# Side-chain swaps in a minibinder against RNA polymerase subunit sigma-24

The target, RNA polymerase subunit sigma-24 from Actinomycetes: MTGTSTGTGTSSAQAPTFEEYAGSAWPSLYRYAYLLAGNHADAEDLAQQTLLKAHGAWSRVELADSPMAYLRKTLTNTYLSQRRPQKRRLEVLTDEPPERGPAPPGGPEDRMVLWPHVTSLPPRQRAVVVLRYYEQLTEQEIADVLGCSRGTVKSSAHHALKALRAALDSDGRGV

The starting minibinder, 65 residues long: MFSEIKVLLLFLASIYYDLKEESKGNPELEKEAKKFKKRIKKLLKEHNLEKELSKIYKEVFKDFI

A model of the two together, with the target as the first chain:
Amino acid sequence: MTGTSTGTGTSSAQAPTFEEYAGSAWPSLYRYAYLLAGNHADAEDLAQQTLLKAHGAWSRVELADSPMAYLRKTLTNTYLSQRRPQKRRLEVLTDEPPERGPAPPGGPEDRMVLWPHVTSLPPRQRAVVVLRYYEQLTEQEIADVLGCSRGTVKSSAHHALKALRAALDSDGRGV
Amino acid sequence: MFSEIKVLLLFLASIYYDLKEESKGNPELEKEAKKFKKRIKKLLKEHNLEKELSKIYKEVFKDFI
């Protein structure tokens, strides 16, 4: 029995450095962050925070089955925690809950017919819509990302599509 | 009343235009935008919605026809 294999030491070609991986992942990670945050500054901040966390945990991240899935989960959790709405405002003890959605940005841009309504969705609903329809994740994969049940994923998607449909109907162009 | 697939396609198309605008000047992001555009065109064709949606929402779907 020979325990002495050649030991050629060519093993380094298989593992990317963090810098190599981050550079290749940036376009997809940034785009995902943008679809959640709705603007450049918040998207860059989310993507940067995500990469900083991954850098500090790189030995764990590179061993994951999918480093990109790790990044996506980290980014999504950061997004949700930073954007948890404060529904109760003690200074504003109004009995008039805000029934209107956020006003869309001004300007006559046809390409943004639905975008203002997407940005007005509650953060989890927005994350579900982006994960399901842009990232094309399954309900189970989305549940794993969000740390919730598949039933919650289904109901969040349903409520988001219902809100978007209502916005289209009030626009006066719907069938 | 809009069918679910029509609502989805309008949603994806609006995302595409945002994606396209934010991708200008960055070849890697432009590549992602083109992949998304192809996905939307495929869905439109699979559901036979190209003519209907381009008639109702011409400005939204002009890049996909």

The binder's first helix lies along a largely nonpolar target surface that includes Leu35, Leu114, Trp115, Val129, Tyr133, Leu164 and Leu168. Its second helix reaches the target's Pro27, Tyr134 and Gln136. None of these binders has been made or assayed; structures and outcomes alike are computed. Each candidate is compared with the parent sequence, meaning the best design up to that point.

## 1. Glu22→Gln

What does Glu22→Gln do to affinity for the target?

Prediction: It leaves it about the same. Glu22, on the first helix, touches the target's Tyr34 and His40, while glutamine keeps only Tyr34. Neither the charge nor the histidine contact seems important, and Glu22 stays.

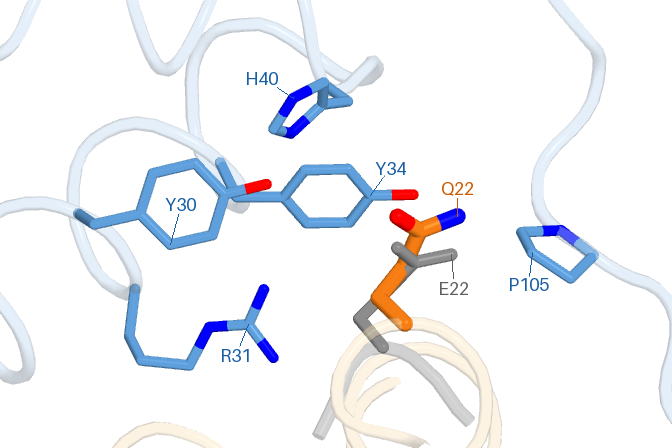
Glu22→Gln, with the old side chain gray, the new one orange, and target residues including Tyr34 and His40 blue. These views use one predicted model apiece and draw its polar contacts as dashes; only those that persist from model to model count as bonds in the text.

## 2. Ser14→Asn

How should Ser14→Asn rank against the parent sequence?

Prediction: About level. This first-helix position trades contact with the target's Leu114 for contact with its Arg111. The longer polar side chain brings no clear advantage in this setting, and the parent is unchanged.

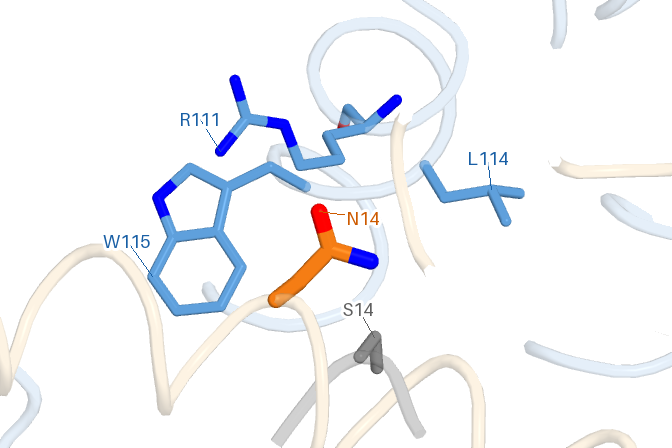
Ser14→Asn beside target Arg111, Leu114 and Trp115.

## 3. Leu8→Ile

Is Leu8→Ile a gain or a loss for binding?

Prediction: Seemingly a large gain. Leu8, on the first helix, rests against target Tyr133, whereas isoleucine also reaches Val129 and Leu161. Branching closer to the backbone may fit this nonpolar patch better. The binder's Ile5, Phe11 and Glu32 pick up contacts too. Ile8 is carried forward.

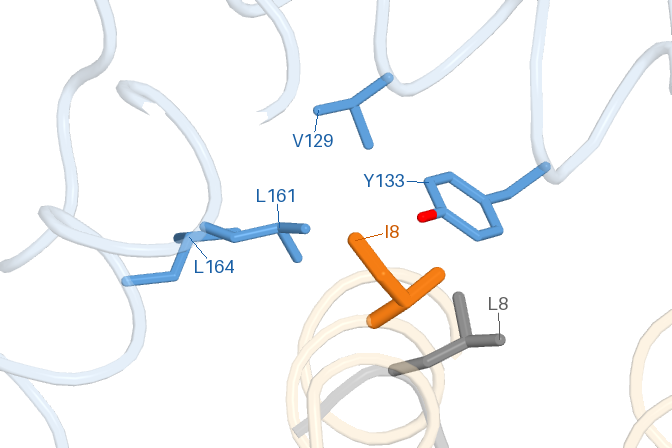
Leu8→Ile among target Val129, Tyr133, Leu161 and Leu164.

## 4. Phe11→Val

True or false: Phe11→Val changes binding very little.

Prediction: False; binding deteriorates sharply. From the first helix, Phe11 reaches the target's Arg126, Val129 and Leu164. Valine meets only target Val118 and is probably too small to fill the space the ring leaves. Phe11 stays.

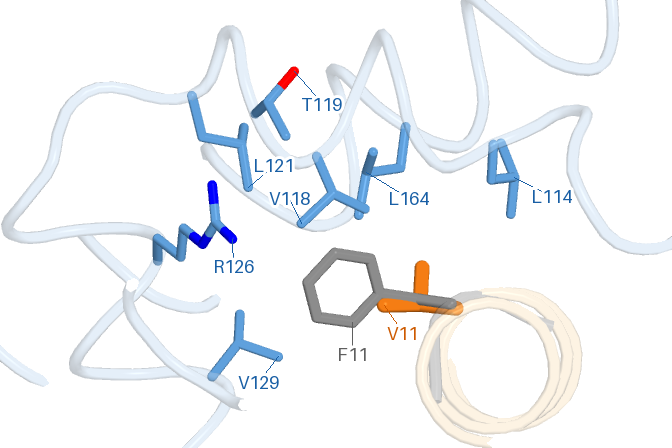
Phe11→Val with target Val118, Arg126, Val129 and Leu164.

## 5. Phe36→Ile

What does Phe36→Ile do to affinity?

Prediction: It reduces it. Phe36, on the second helix, lies against target Leu35 and Tyr134. Isoleucine keeps only Tyr134, and the binder shifts on the target. A branched side chain may be a poor substitute for a flat ring here, and the swap is dropped.

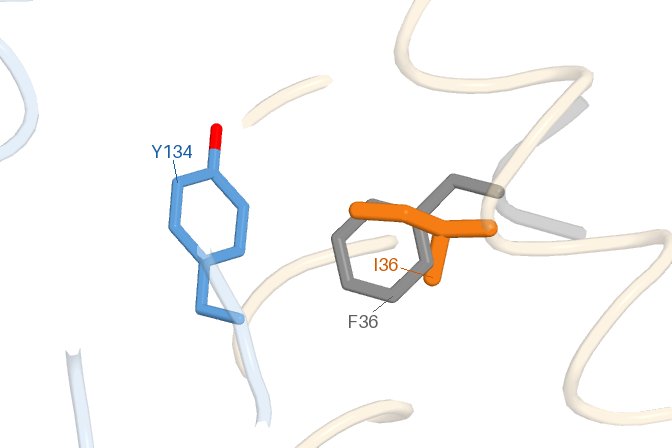
Phe36→Ile beside target Tyr134, with the old binder laid onto the new pose.

## 6. Glu4→Tyr

Where does Glu4→Tyr rank against the parent sequence?

Prediction: Below it. Both side chains touch target Leu161 from the start of the first helix, and binder Phe2 gains a contact with target Arg165. These contacts do not explain the decline. Glu4 is retained.

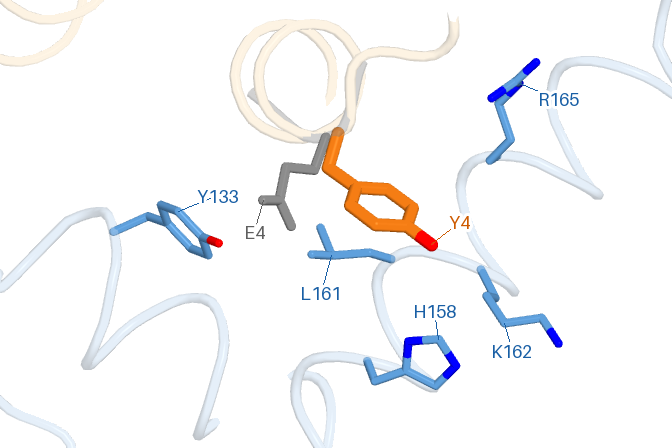
Glu4→Tyr near target Tyr133, Leu161 and Arg165.

## 7. Phe36→Leu

Would you call Phe36→Leu a gain or a loss for binding?

Prediction: Seemingly a loss. Leucine touches target Leu35 and Tyr134 just as phenylalanine does, so the partners alone cannot account for it. The target's tyrosine may prefer an aromatic neighbour to a merely greasy one. Phe36 stays.

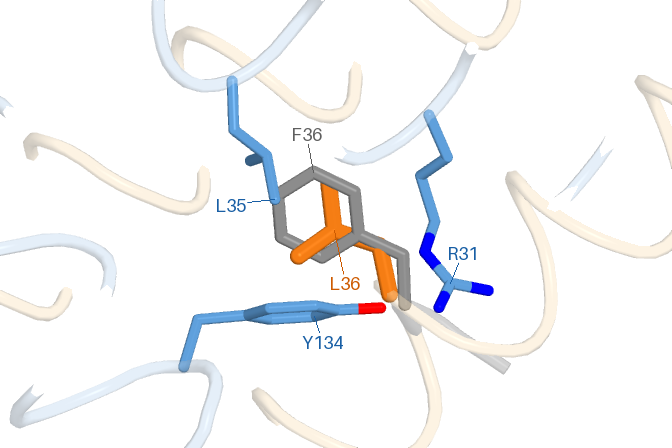
Phe36→Leu with target Arg31, Leu35 and Tyr134.

## 8. Ile8→Leu and Leu43→Lys

True or false: Ile8→Leu with Leu43→Lys makes little difference to binding.

Prediction: False; binding is far weaker. Position 8 keeps target Tyr133 and Leu161 but loses Val129. Position 43, on the second helix, only grazes target Tyr133 and Gln136 with either side chain. A new salt bridge from binder Glu4 to target Arg132 does not rescue the pair, which is dropped. Candidate 3 suggests that losing Ile8 matters, though the lysine may contribute.

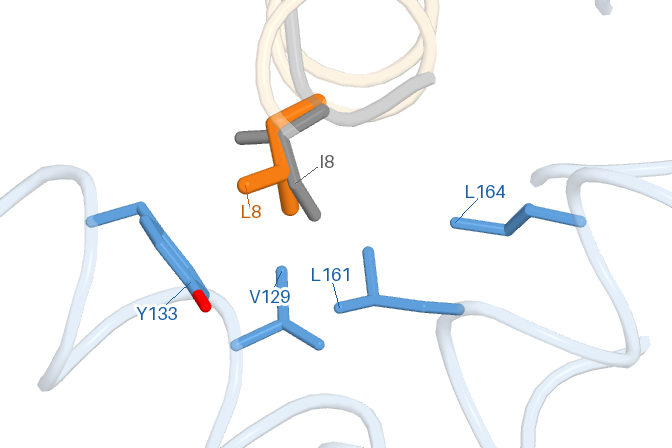
Ile8→Leu among target Val129, Tyr133, Leu161 and Leu164.

## 9. Phe36→His

What happens to affinity with Phe36→His?

Prediction: It stays about the same. Histidine keeps target Tyr134 and gives up Leu35. Since isoleucine and leucine both fare worse, a flat aromatic ring seems to matter more here than hydrophobicity or the Leu35 contact. The parent keeps Phe36.

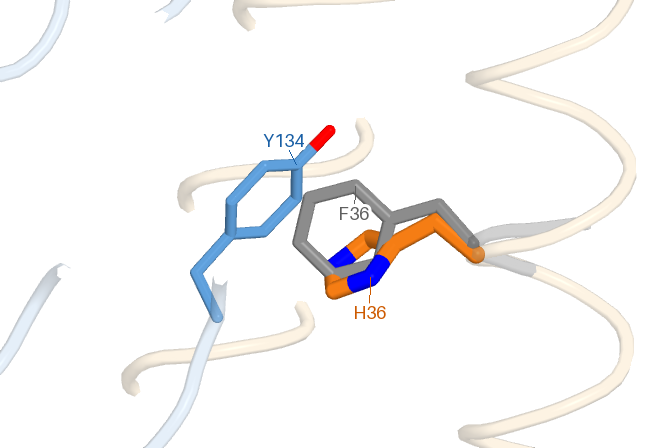
Phe36→His beside target Tyr134, with the old binder superimposed on the new pose.

## 10. Phe11→Tyr

How does Phe11→Tyr rank against the parent sequence?

Prediction: Below it. Tyrosine holds on to target Val129 and Leu164 and exchanges Arg126 for Val118. Its hydroxyl may be hard to accommodate in these mostly nonpolar surroundings, since burying a polar group costs its bonds to water. The swap is set aside.

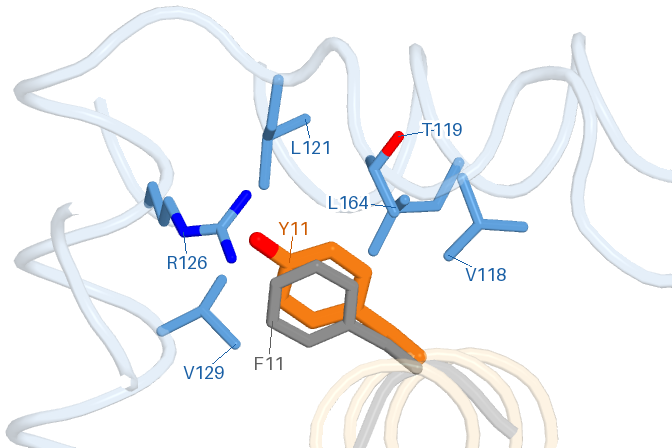
Phe11→Tyr with target Val118, Arg126, Val129 and Leu164.

## 11. Phe11→Leu and Phe36→Ile

Are Phe11→Leu and Phe36→Ile together a gain or a loss?

Prediction: Seemingly a loss. Leu11 touches target Val129 and Tyr133 but misses Arg126 and Leu164, Ile36 loses target Leu35, and the binder shifts. Phe36→Ile is already unfavourable alone, so the effect of Leu11 is unclear. Neither is kept.

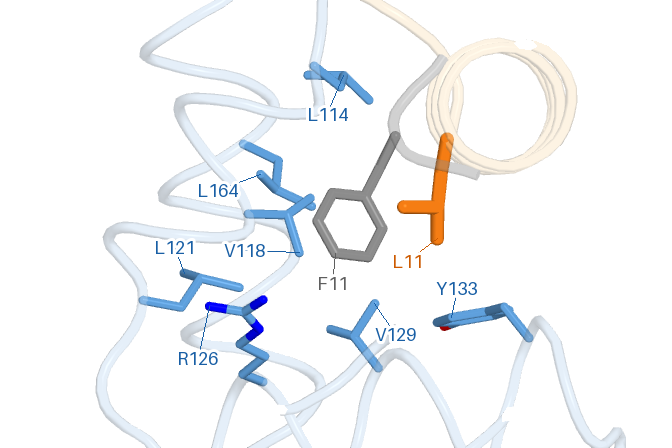
Phe11→Leu with target Arg126, Val129, Tyr133 and Leu164.

## 12. Ser3→Glu and Phe36→Ile

True or false: Ser3→Glu with Phe36→Ile hardly changes binding.

Prediction: False; binding deteriorates. Ser3, in the binder's opening loop, only brushes target Arg165, while glutamate forms a salt bridge with it. Ile36 again loses target Leu35, and the pose moves. Whatever the charge pair offers, it apparently cannot make up for the missing ring. Both swaps are dropped.

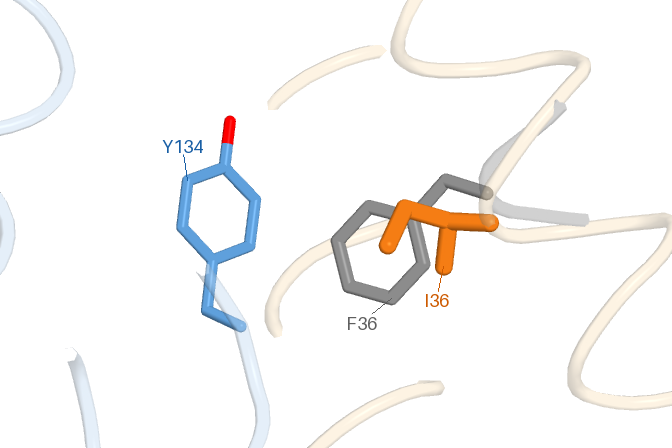
Phe36→Ile next to target Tyr134, with the old binder overlaid on the new pose.

## 13. Ile15→Met

What does Ile15→Met do to affinity?

Prediction: It lowers it. Ile15, on the first helix, sits against target Tyr34 and Leu35. Methionine keeps Leu35 and reaches Trp115 in place of Tyr34, while binder Ile5, Ile8 and Phe11 lose contacts. A flexible chain may seat the helix less well than a compact, branched one. Ile15 stays.

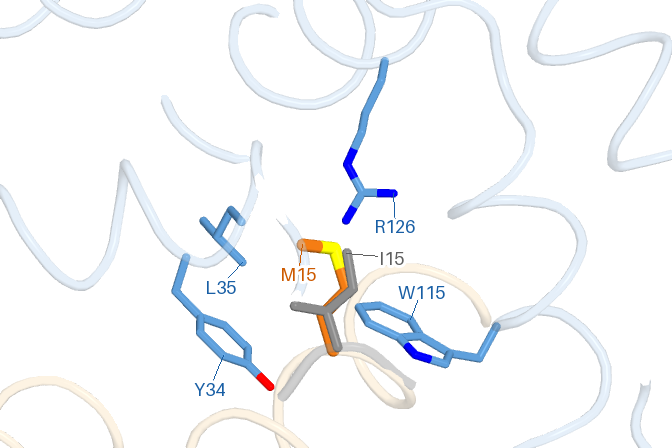
Ile15→Met among target Tyr34, Leu35 and Trp115.

## 14. Glu32→Arg

How should Glu32→Arg rank against the parent sequence?

Prediction: Far below it. Glu32, on the second helix, touches target Pro27 and Ser28 and forms a salt bridge with Arg31. The arginine variant has no reliable modelled placement, so its contacts are unknown. Replacing an attraction with a like-charge repulsion is a plausible cause. Glu32 is retained.

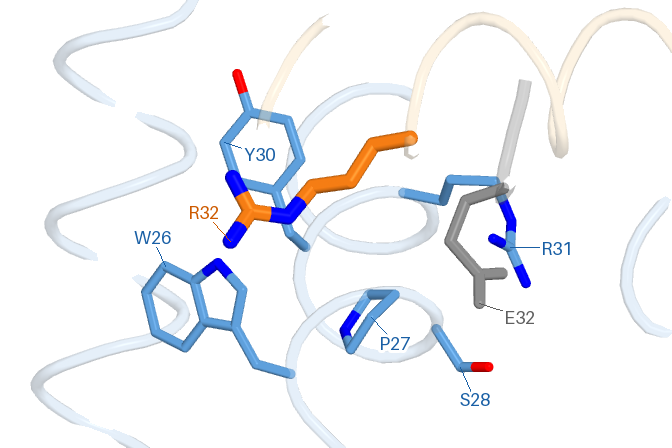
Glu32→Arg near target Pro27, Ser28 and Arg31.

## 15. Ile8→Gln

Does Ile8→Gln count as a gain or a loss for binding?

Prediction: Seemingly a large loss. Ile8 nestles among target Val129, Tyr133 and Leu161, but with glutamine the binder cannot be positioned with confidence. A polar amide probably suits this nonpolar patch poorly. The parent keeps Ile8.

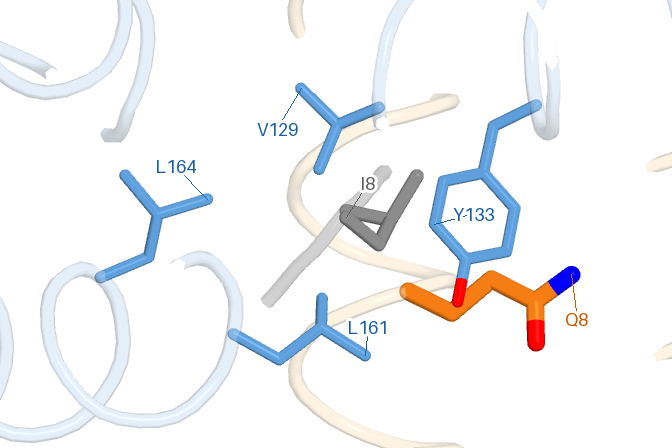
Ile8→Gln with target Val129, Tyr133, Leu161 and Leu164.

## 16. Asp18→Ile

True or false: Asp18→Ile leaves binding nearly unchanged.

Prediction: False; binding improves. Asp18, on the first helix, touches only target Tyr34, while isoleucine adds Leu35, Met112 and Trp115. These hydrophobic neighbours probably welcome a hydrocarbon more than a carboxylate. Contacts rearrange along the helix: binder Phe11 and Leu12 gain target Tyr133, and Ile8 loses target Val129, so that contact appears dispensable. Ile18 is carried forward alongside Ile8.

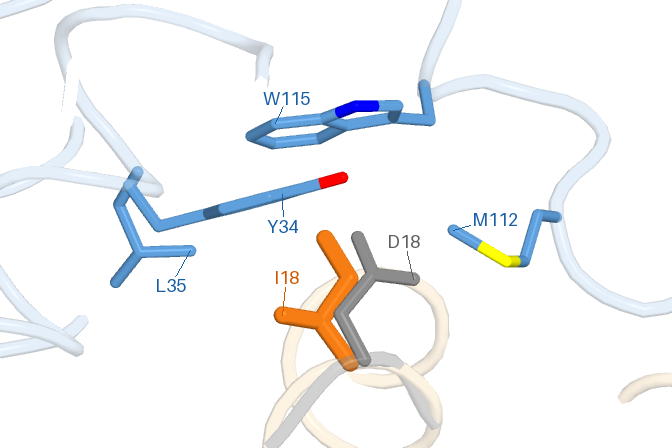
Asp18→Ile among target Tyr34, Leu35, Met112 and Trp115, with the old binder laid onto the new pose.

## 17. Leu10→Val and Ser14→Asn

What do Leu10→Val and Ser14→Asn together do to affinity?

Prediction: They raise it. On the first helix, Val10 keeps leucine's contacts with target Leu114 and Leu168. Ser14 only skims the target stretch from Arg111 to Trp115. Asn14 hydrogen-bonds to the backbone of Arg111, Val113, Leu114 and Trp115 in that stretch, and rests against Met112 and Trp115.

An amide can both donate and accept hydrogen bonds, which suits exposed backbone. Yet Asn14 makes little difference in candidate 2, so its fit may depend on Val10, Ile8 or Ile18. Neither swap can take the credit alone, and both are carried forward.

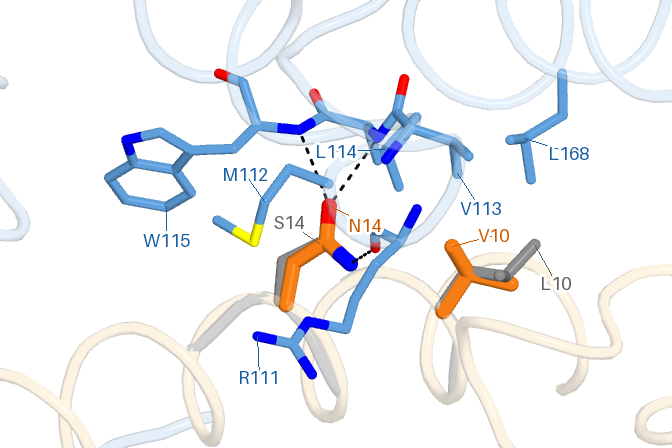
Ser14→Asn and Leu10→Val with target Arg111 through Trp115 and Leu168.

## 18. Val10→Ile and Lys55→Tyr

Where does Val10→Ile with Lys55→Tyr rank against the parent sequence?

Prediction: About level with it. Ile10 meets target Leu114 and Leu168 as valine does. Position 55, on the third helix, makes no lasting contact with the target as either lysine or tyrosine. Neither swap is kept.

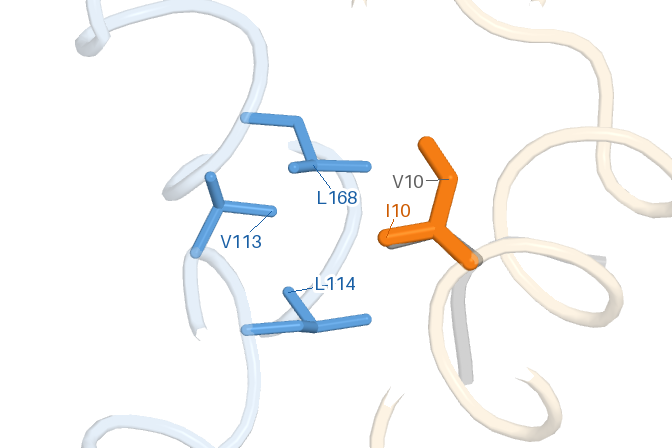
Val10→Ile beside target Val113, Leu114 and Leu168.

## What does this target want from a binder?

The best design overall is candidate 17, which carries Leu8→Ile, Leu10→Val, Ser14→Asn and Asp18→Ile. It is predicted to bind far better than the start, with a confidently modelled interface.

Its sequence: MFSEIKVILVFLANIYYILKEESKGNPELEKEAKKFKKRIKKLLKEHNLEKELSKIYKEVFKDFI

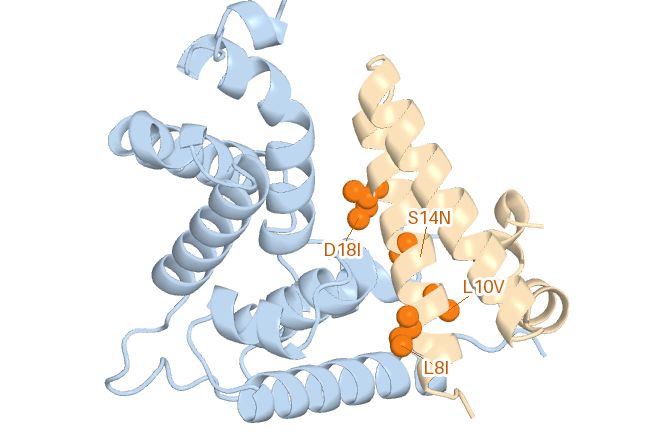
The whole final complex, with the target pale blue, the binder pale orange, and side chains that differ from the start as orange spheres.

The predictions favour a first helix with a closely fitted nonpolar face. That means isoleucine at position 8 beside target Tyr133, phenylalanine at 11 against target Val118 and Val129, and isoleucines at 15 and 18 around target Leu35. On that background they favour Asn14, bonded to the target's backbone, together with valine or, apparently, isoleucine at 10. On the second helix they favour glutamate at 32 opposite target Arg31, and a flat ring, phenylalanine or histidine, at 36 against target Tyr134.

They disfavour leucine or glutamine at binder position 8, valine or tyrosine at 11, methionine at 15, arginine at 32, leucine or isoleucine at 36, and tyrosine at 4. Positions 22 and 55 appear tolerant of the swaps tried. At the core of this site, predicted binding seems to depend on a side chain's shape as well as its hydrophobicity.